User: How can a binder grip a site where oily and aromatic side chains lie among charged groups that prefer water? The target is a DUF6908 domain-containing protein from Halobacteria.

Target sequence: MKLEAVQQILEEEGTSIEEMEVNESYSYDGGEAFNDLSIEKVYDNVLSVEQHYTQRMDRMSDPEVRFDVSDPDNWMPIEYRQDPGLYRRDEEDGLEMDDFLKTWDKNLQNQFPAEEVTGGDER

Starting minibinder, 71 residues: QRLYFDEETFREYLENPNAFYELLGEAMFSDDPEERRLGELIAIYRMYLRQGGDEEEAERALAEIEEILRR

Computed backbone of the complex, before any changes:
Amino acid sequence: MKLEAVQQILEEEGTSIEEMEVNESYSYDGGEAFNDLSIEKVYDNVLSVEQHYTQRMDRMSDPEVRFDVSDPDNWMPIEYRQDPGLYRRDEEDGLEMDDFLKTWDKNLQNQFPAEEVTGGDER
Amino acid sequence: QRLYFDEETFREYLENPNAFYELLGEAMFSDDPEERRLGELIAIYRMYLRQGGDEEEAERALAEIEEILRR
């Protein structure tokens, strides 16, 4: 399992999970309809994918999922955050949320089509 | 068995999707696999309510929620 929406975005940016430096990030504005999307390599073999909104100047996760991406074709969700108070972590066995992740991926592919959000019309 | 998610409580949360985060935290990560499944379905449906999305997946999630609550 992996988020195809995210992989397609990284490919359009000319990179990959393996090529990203630690703390390298990409952010995309969701406009009025969608929460914003952020993708960050937070440390070796861990990728953060987050949708977020601003509430009273605070960035609110809804959700953030961190994945162990040691196998770039099989991402293991290890952390889940939904502000203001939901957090869970299991780095050893991972989180059981495959159906959620598959649906989230479908939604992200529609909300952030890689060719539309990464377009380099300013390049 | 079903004391955590009765139908009346679920309908109240559908009317206020932002109230779901505490319910999601207790259910989606519960030691009980049936509660975990219900929590996951609620999380899926909440995504649709907040931002739209794939209508077929949202309808499937809602139908499974209703089936679980009728048990």

Reply: It has to cover the nonpolar surface while giving buried polar groups new partners. All structures and binding effects here are computed predictions, and none is a measurement.

User: The first candidate is R46Y. Binder R46, in helix 3, forms a salt bridge with target D62 and a hydrogen bond with target Q82. Would you expect the mutation to destabilise the complex?

Reply: No, the complex is likely stabilised, and this becomes the running best. Y46 has no steady target contact, but binder P17 gains packing against target P84, and binder Y21 against target D83 and L86. Binder Q51 leaves target F34 and N35. The benefit may come indirectly, from how helix 2 settles.

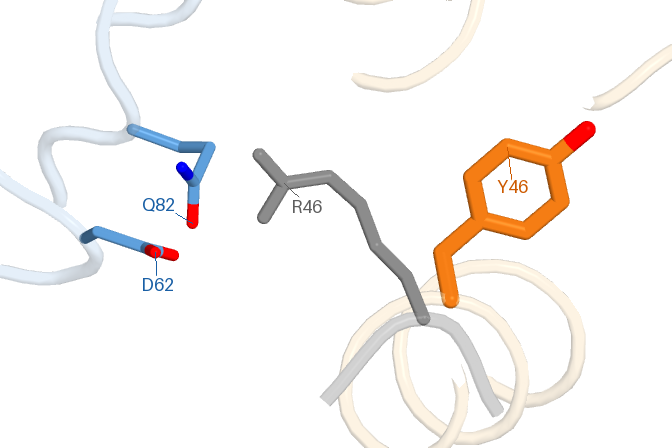
R46Y beside target D62 and Q82, with the old side chain gray, the new one orange and target residues blue. Dashes in these pictures mark polar contacts in a single prediction; a bond that most other predictions lack is treated as absent in the text.

User: Building on that, what do Y21R and E40I do to the strength of the complex? Binder Y21 lies against target Q82, D83, P84 and L86, while binder E40 hydrogen-bonds to the backbone of target D98, D99 and F100.

Reply: They are predicted to weaken it. R21 keeps those partners and bonds to the target D83 backbone. I40 touches target M97 and F100 but cannot make glutamate's hydrogen bonds, a plausible cost, though neither mutation is isolated.

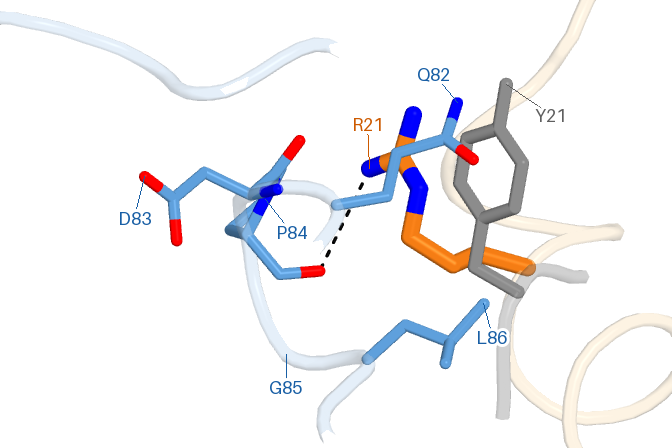
Y21R with the target stretch from Q82 to L86.

User: Binder M47 rests on target F100, T103 and W104, and binder G53, in a loop, grazes target N107. After M47S and G53N, how well does this binder bind?

Reply: Probably far less well, and no reliable bound arrangement emerges. Serine may leave the aromatic patch uncovered, or the loop may need glycine's flexibility.

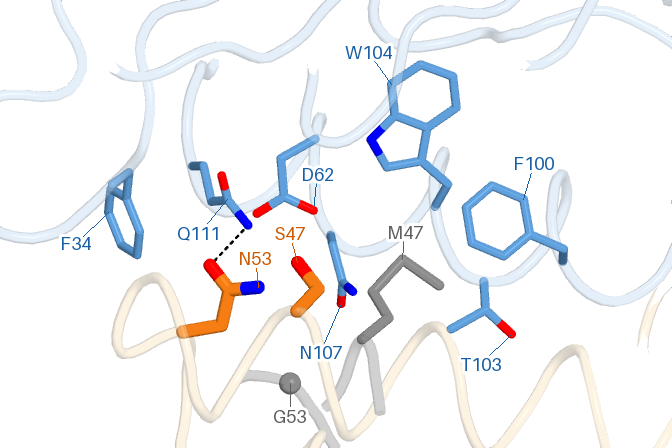
M47S and G53N near target F100, T103, W104 and N107.

User: Would you expect A43L with G52N to destabilise the complex? Binder A43 touches target F100, and the backbone of binder G52 bonds to target N107.

Reply: Yes, likely severely, and the binder cannot be placed with confidence. Leucine may be too bulky beside target F100, or asparagine may distort the binder's loop.

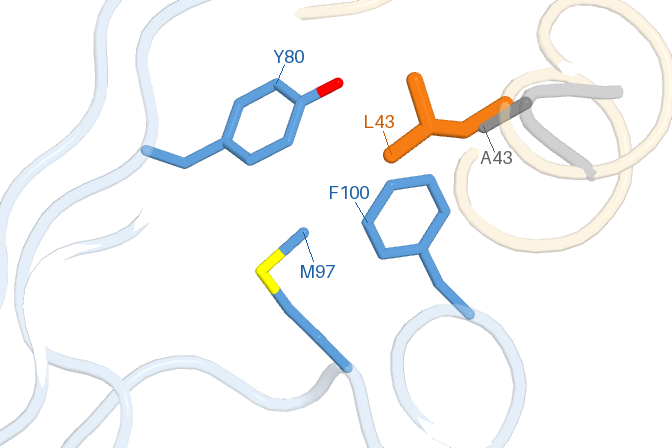
A43L among target Y80, M97 and F100.

User: Binder E40 holds the target backbone, and binder I44, a turn along helix 3, meets target D99, F100 and T103. What do E40R and I44V do to the complex's strength?

Reply: They weaken it greatly in the prediction. R40 only brushes target E96 and D99, and V44 keeps just target T103. Arginine might seem suited to this acidic patch, but its side chain cannot accept hydrogen bonds from backbone amides. Valine's shorter reach may add to the loss.

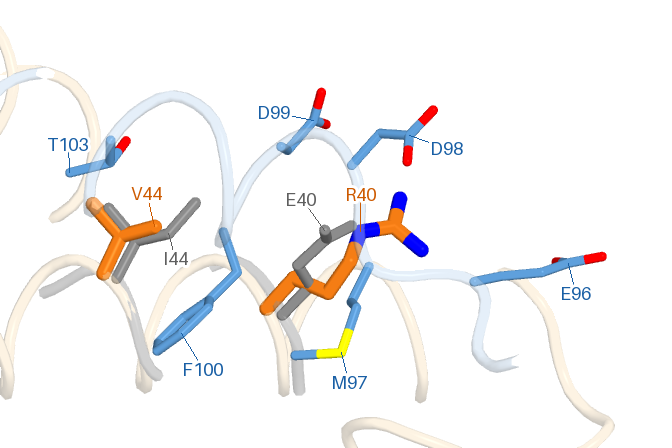
E40R and I44V with target E96, D99, F100 and T103.

User: Binder G25, in helix 2, bonds through its backbone to target R88. How well does the G25N candidate bind?

Reply: Probably less well than the running best. N25 leans on target L86 and loses that bond, while binder P17 and F29 part from target P84 and Y80, respectively. The added side chain seems to nudge the helix aside.

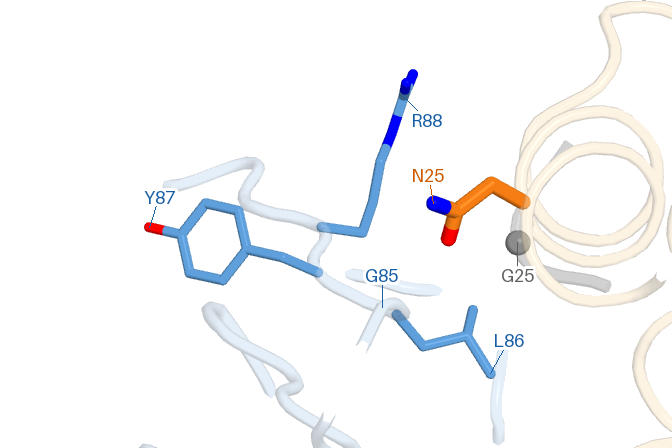
G25N beside target G85, L86, Y87 and R88.

User: Would you expect R36Q with E40L to destabilise the complex? Binder R36 forms a salt bridge with target E96, near the backbone held by binder E40.

Reply: Yes, it is likely much less stable. Q36 makes a hydrogen bond to target E96, and L40 touches only target M97. Losing the charge pair and the backbone bonds probably outweighs any relief of repulsion between binder E40 and target D99.

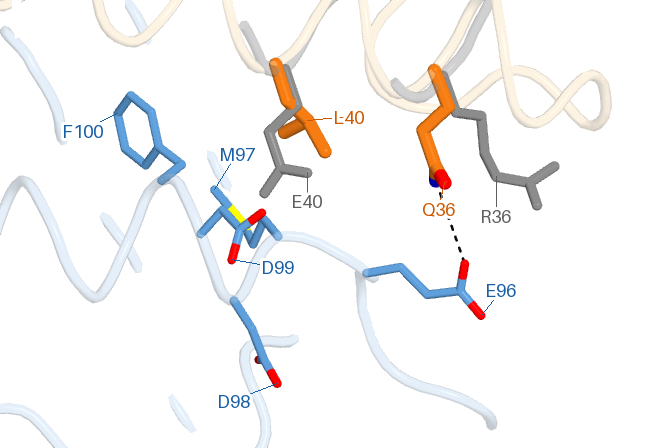
R36Q and E40L along target E96 to F100.

User: Binder F29, in helix 2, sits against target Y80, R88 and L95. What does F29K do to the strength of the complex?

Reply: Nothing notable is predicted, so the running best keeps F29. K29 retains only target R88, while binder M28 and R36 gain packing with target R88 and E96, respectively, perhaps compensating for the missing ring.

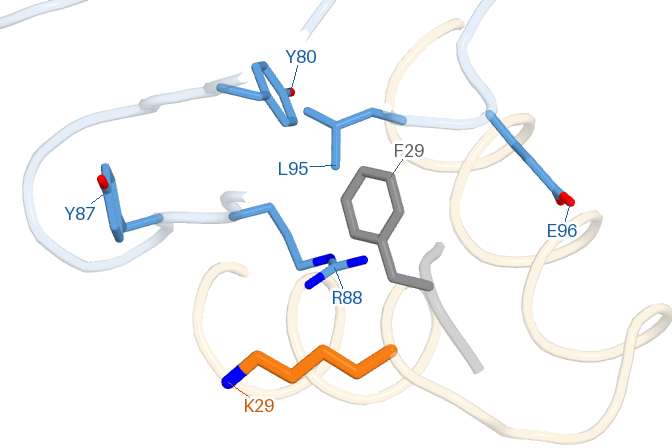
F29K near target Y80, R88 and L95.

User: Binder N18 touches target P84, and binder M47 covers target F100, T103 and W104. After N18A and M47L, how well does it bind?

Reply: Probably better than before, and both join R46Y in the running best. Their partners are unchanged, so the contacts do not explain the gain. Leucine may cover the patch with less flexibility to lose, and alanine may steady helix 2, but neither can be credited alone.

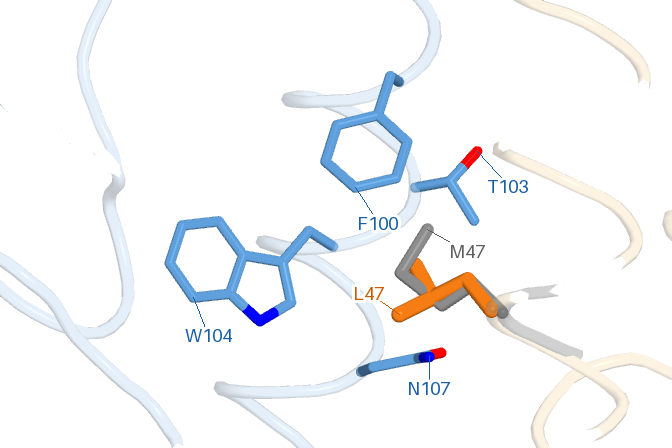
M47L with target F100, T103, W104 and N107.

User: Would you expect G25N with E59R to destabilise this new complex? Binder G25 still bonds to target R88, and binder E59, in helix 4, has no lasting target contact.

Reply: Yes, likely by a large margin. N25 meets target L86 and bonds to the target G85 backbone, while R59 finds no steady partner. Binder P17 and A18 leave target P84, and binder R36 nears the like-charged target R88, suggesting an unfavorable shift.

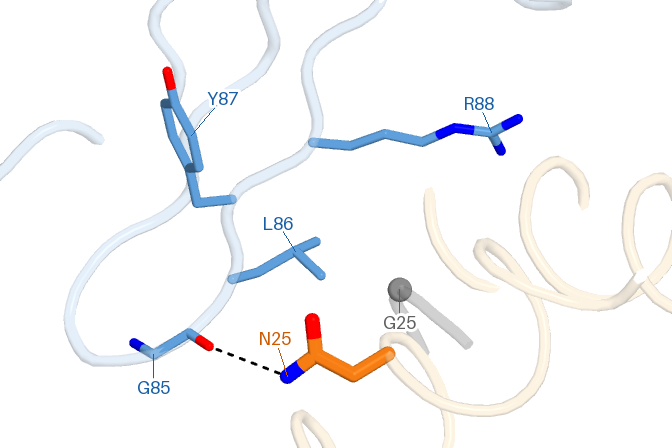
G25N with the target segment from G85 to R88.

User: What does G25N alone do to the strength of that complex, replacing the same glycine at target R88?

Reply: It is predicted to weaken it greatly, even without E59R. N25 bonds to the backbone of target G85 and Y87, but binder P17 and A18 again lose target P84. The new bonds apparently cannot repay the disturbed fit.

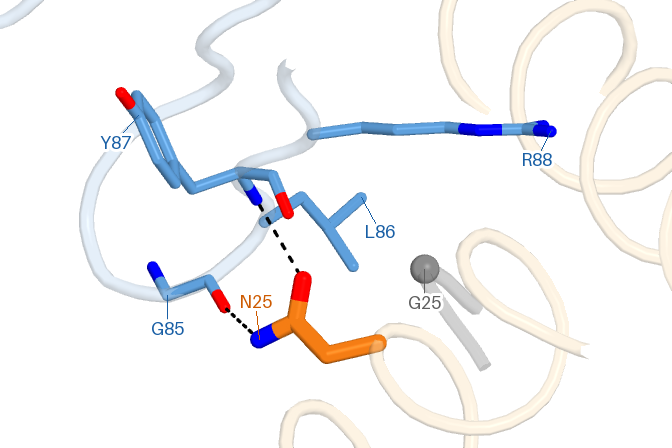
G25N near target G85, Y87 and R88.

User: Binder F5 lies in a loop with no steady target contact. After F5I, how well does the binder bind?

Reply: Probably less well. I5 has no steady contact either, so the interface offers no explanation. The ring may support the binder's own fold.

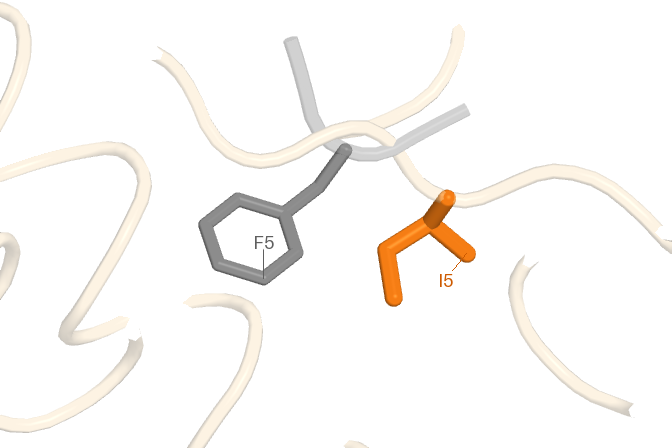
F5I, with the old binder laid onto the new pose and no target residue close enough to draw.

User: Binder F20, in helix 2, also lacks a regular target partner. Would you expect F20M to destabilise the complex?

Reply: Yes, it is likely destabilised. M20 gains no partner, and binder P17 and A18 slip off target P84. Phenylalanine may help position the helix from within the binder.

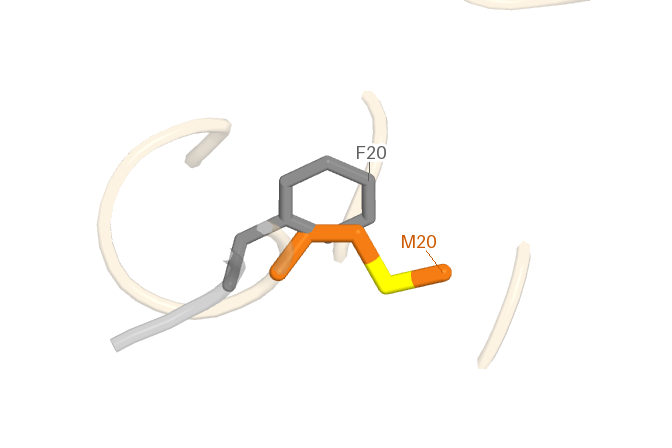
F20M, with no target residue near enough to show.

User: What do G25N and A27I do to the complex's strength? Binder G25 bonds to target R88, while nearby binder A27 has no stable target contact.

Reply: They are expected to weaken it. N25 touches target L86 and bonds to target R88 through both backbone and side chain. I27 makes no steady contact, and binder M28 reaches target M97. Because the backbone bond survives here, crowding seems a better common explanation for the G25N candidates than loss of that bond.

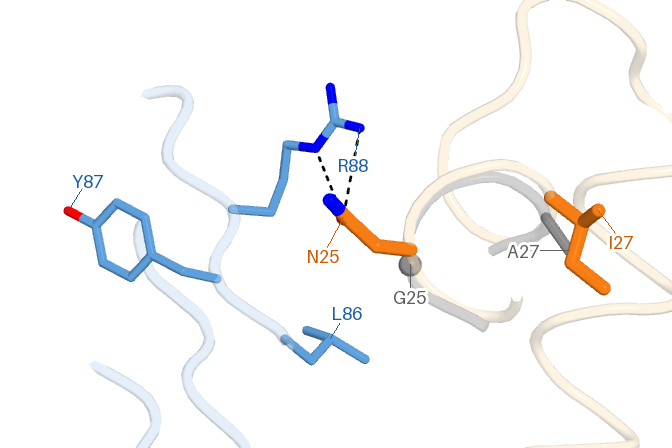
G25N and A27I beside target L86, Y87 and R88.

User: Binder Q51, in helix 3, hydrogen-bonds to the target's Q51, N107, Q111 and D62 backbone. After Q51R, how well does it bind?

Reply: Probably far less well, with no dependable bound structure. Glutamine both donates and accepts hydrogen bonds, and the longer, charged arginine probably cannot fit that network.

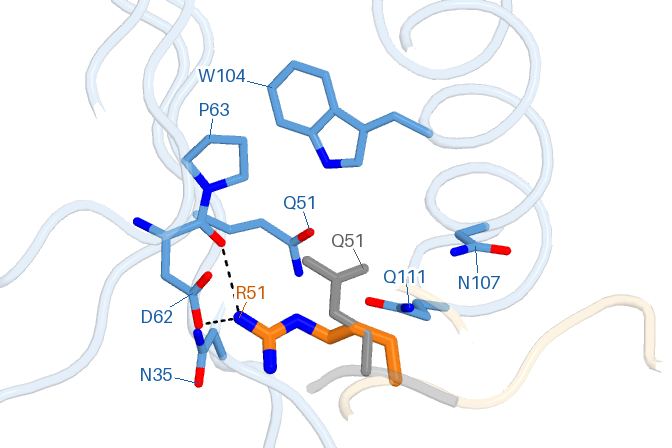
Binder Q51R among target Q51, D62, N107 and Q111.

User: Binder E26, in helix 2, only skims target R88. Would you expect E26K to destabilise the complex?

Reply: Yes, likely strongly. K26 holds no steady target contact, binder P17 and A18 lose target P84, and binder Y21 trades packing on target D83 for a bond to its backbone. Reversing the charge near target R88 may displace the helix, since charges act at a distance.

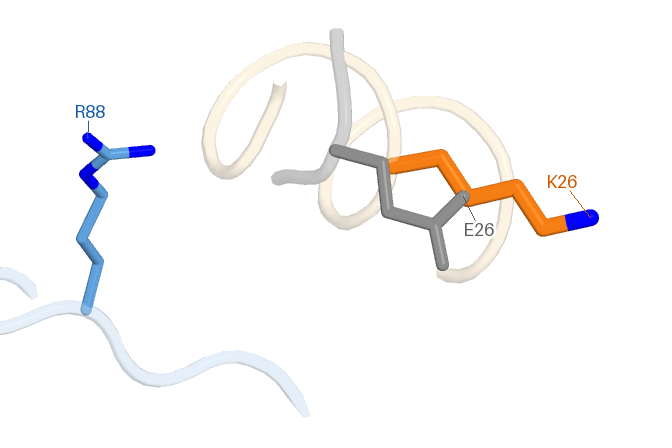
E26K beside target R88.

User: Which design is best overall, and what does this target want?

Reply: The best carries N18A, R46Y and M47L. It is predicted to bind better than the start, with a confidently modelled interface.

Final sequence: QRLYFDEETFREYLENPAAFYELLGEAMFSDDPEERRLGELIAIYYLYLRQGGDEEEAERALAEIEEILRR

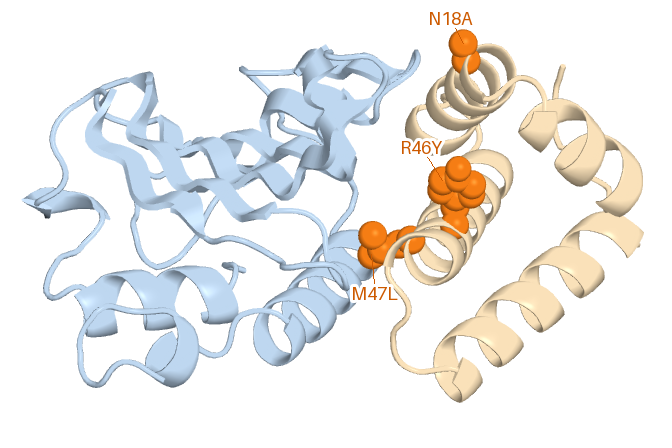
The final complex, with the target pale blue, the binder pale orange and the N18A, R46Y and M47L side chains as orange spheres.

The predictions favor an interface carried by two binder helices. Helix 3 covers the target's F100, T103 and W104 patch with a small A43 and the larger aliphatic I44 and L47. Around these, binder E40 accepts hydrogen bonds from the target backbone, and binder Q51 supplies a neutral amide to a polar network. Binder R36, R37, R50 and E57 pair with target E96, D99, D62 and K106, respectively, although binder position 46 does better with tyrosine than with a salt-bridging arginine.

Helix 2 is favored lying close to the target, with binder P17, A18 and aromatic Y21 around target P84, and binder G25 and acidic E26 near target R88. Binder position 29 tolerates lysine.

In the binder, the predictions argue against asparagine at 25, lysine at 26, arginine at 51 and losing the rings at 5 and 20. From paired mutations only, they also discourage replacing E40, enlarging A43, shrinking position 44 or 47, and replacing the loop glycines at 52 and 53.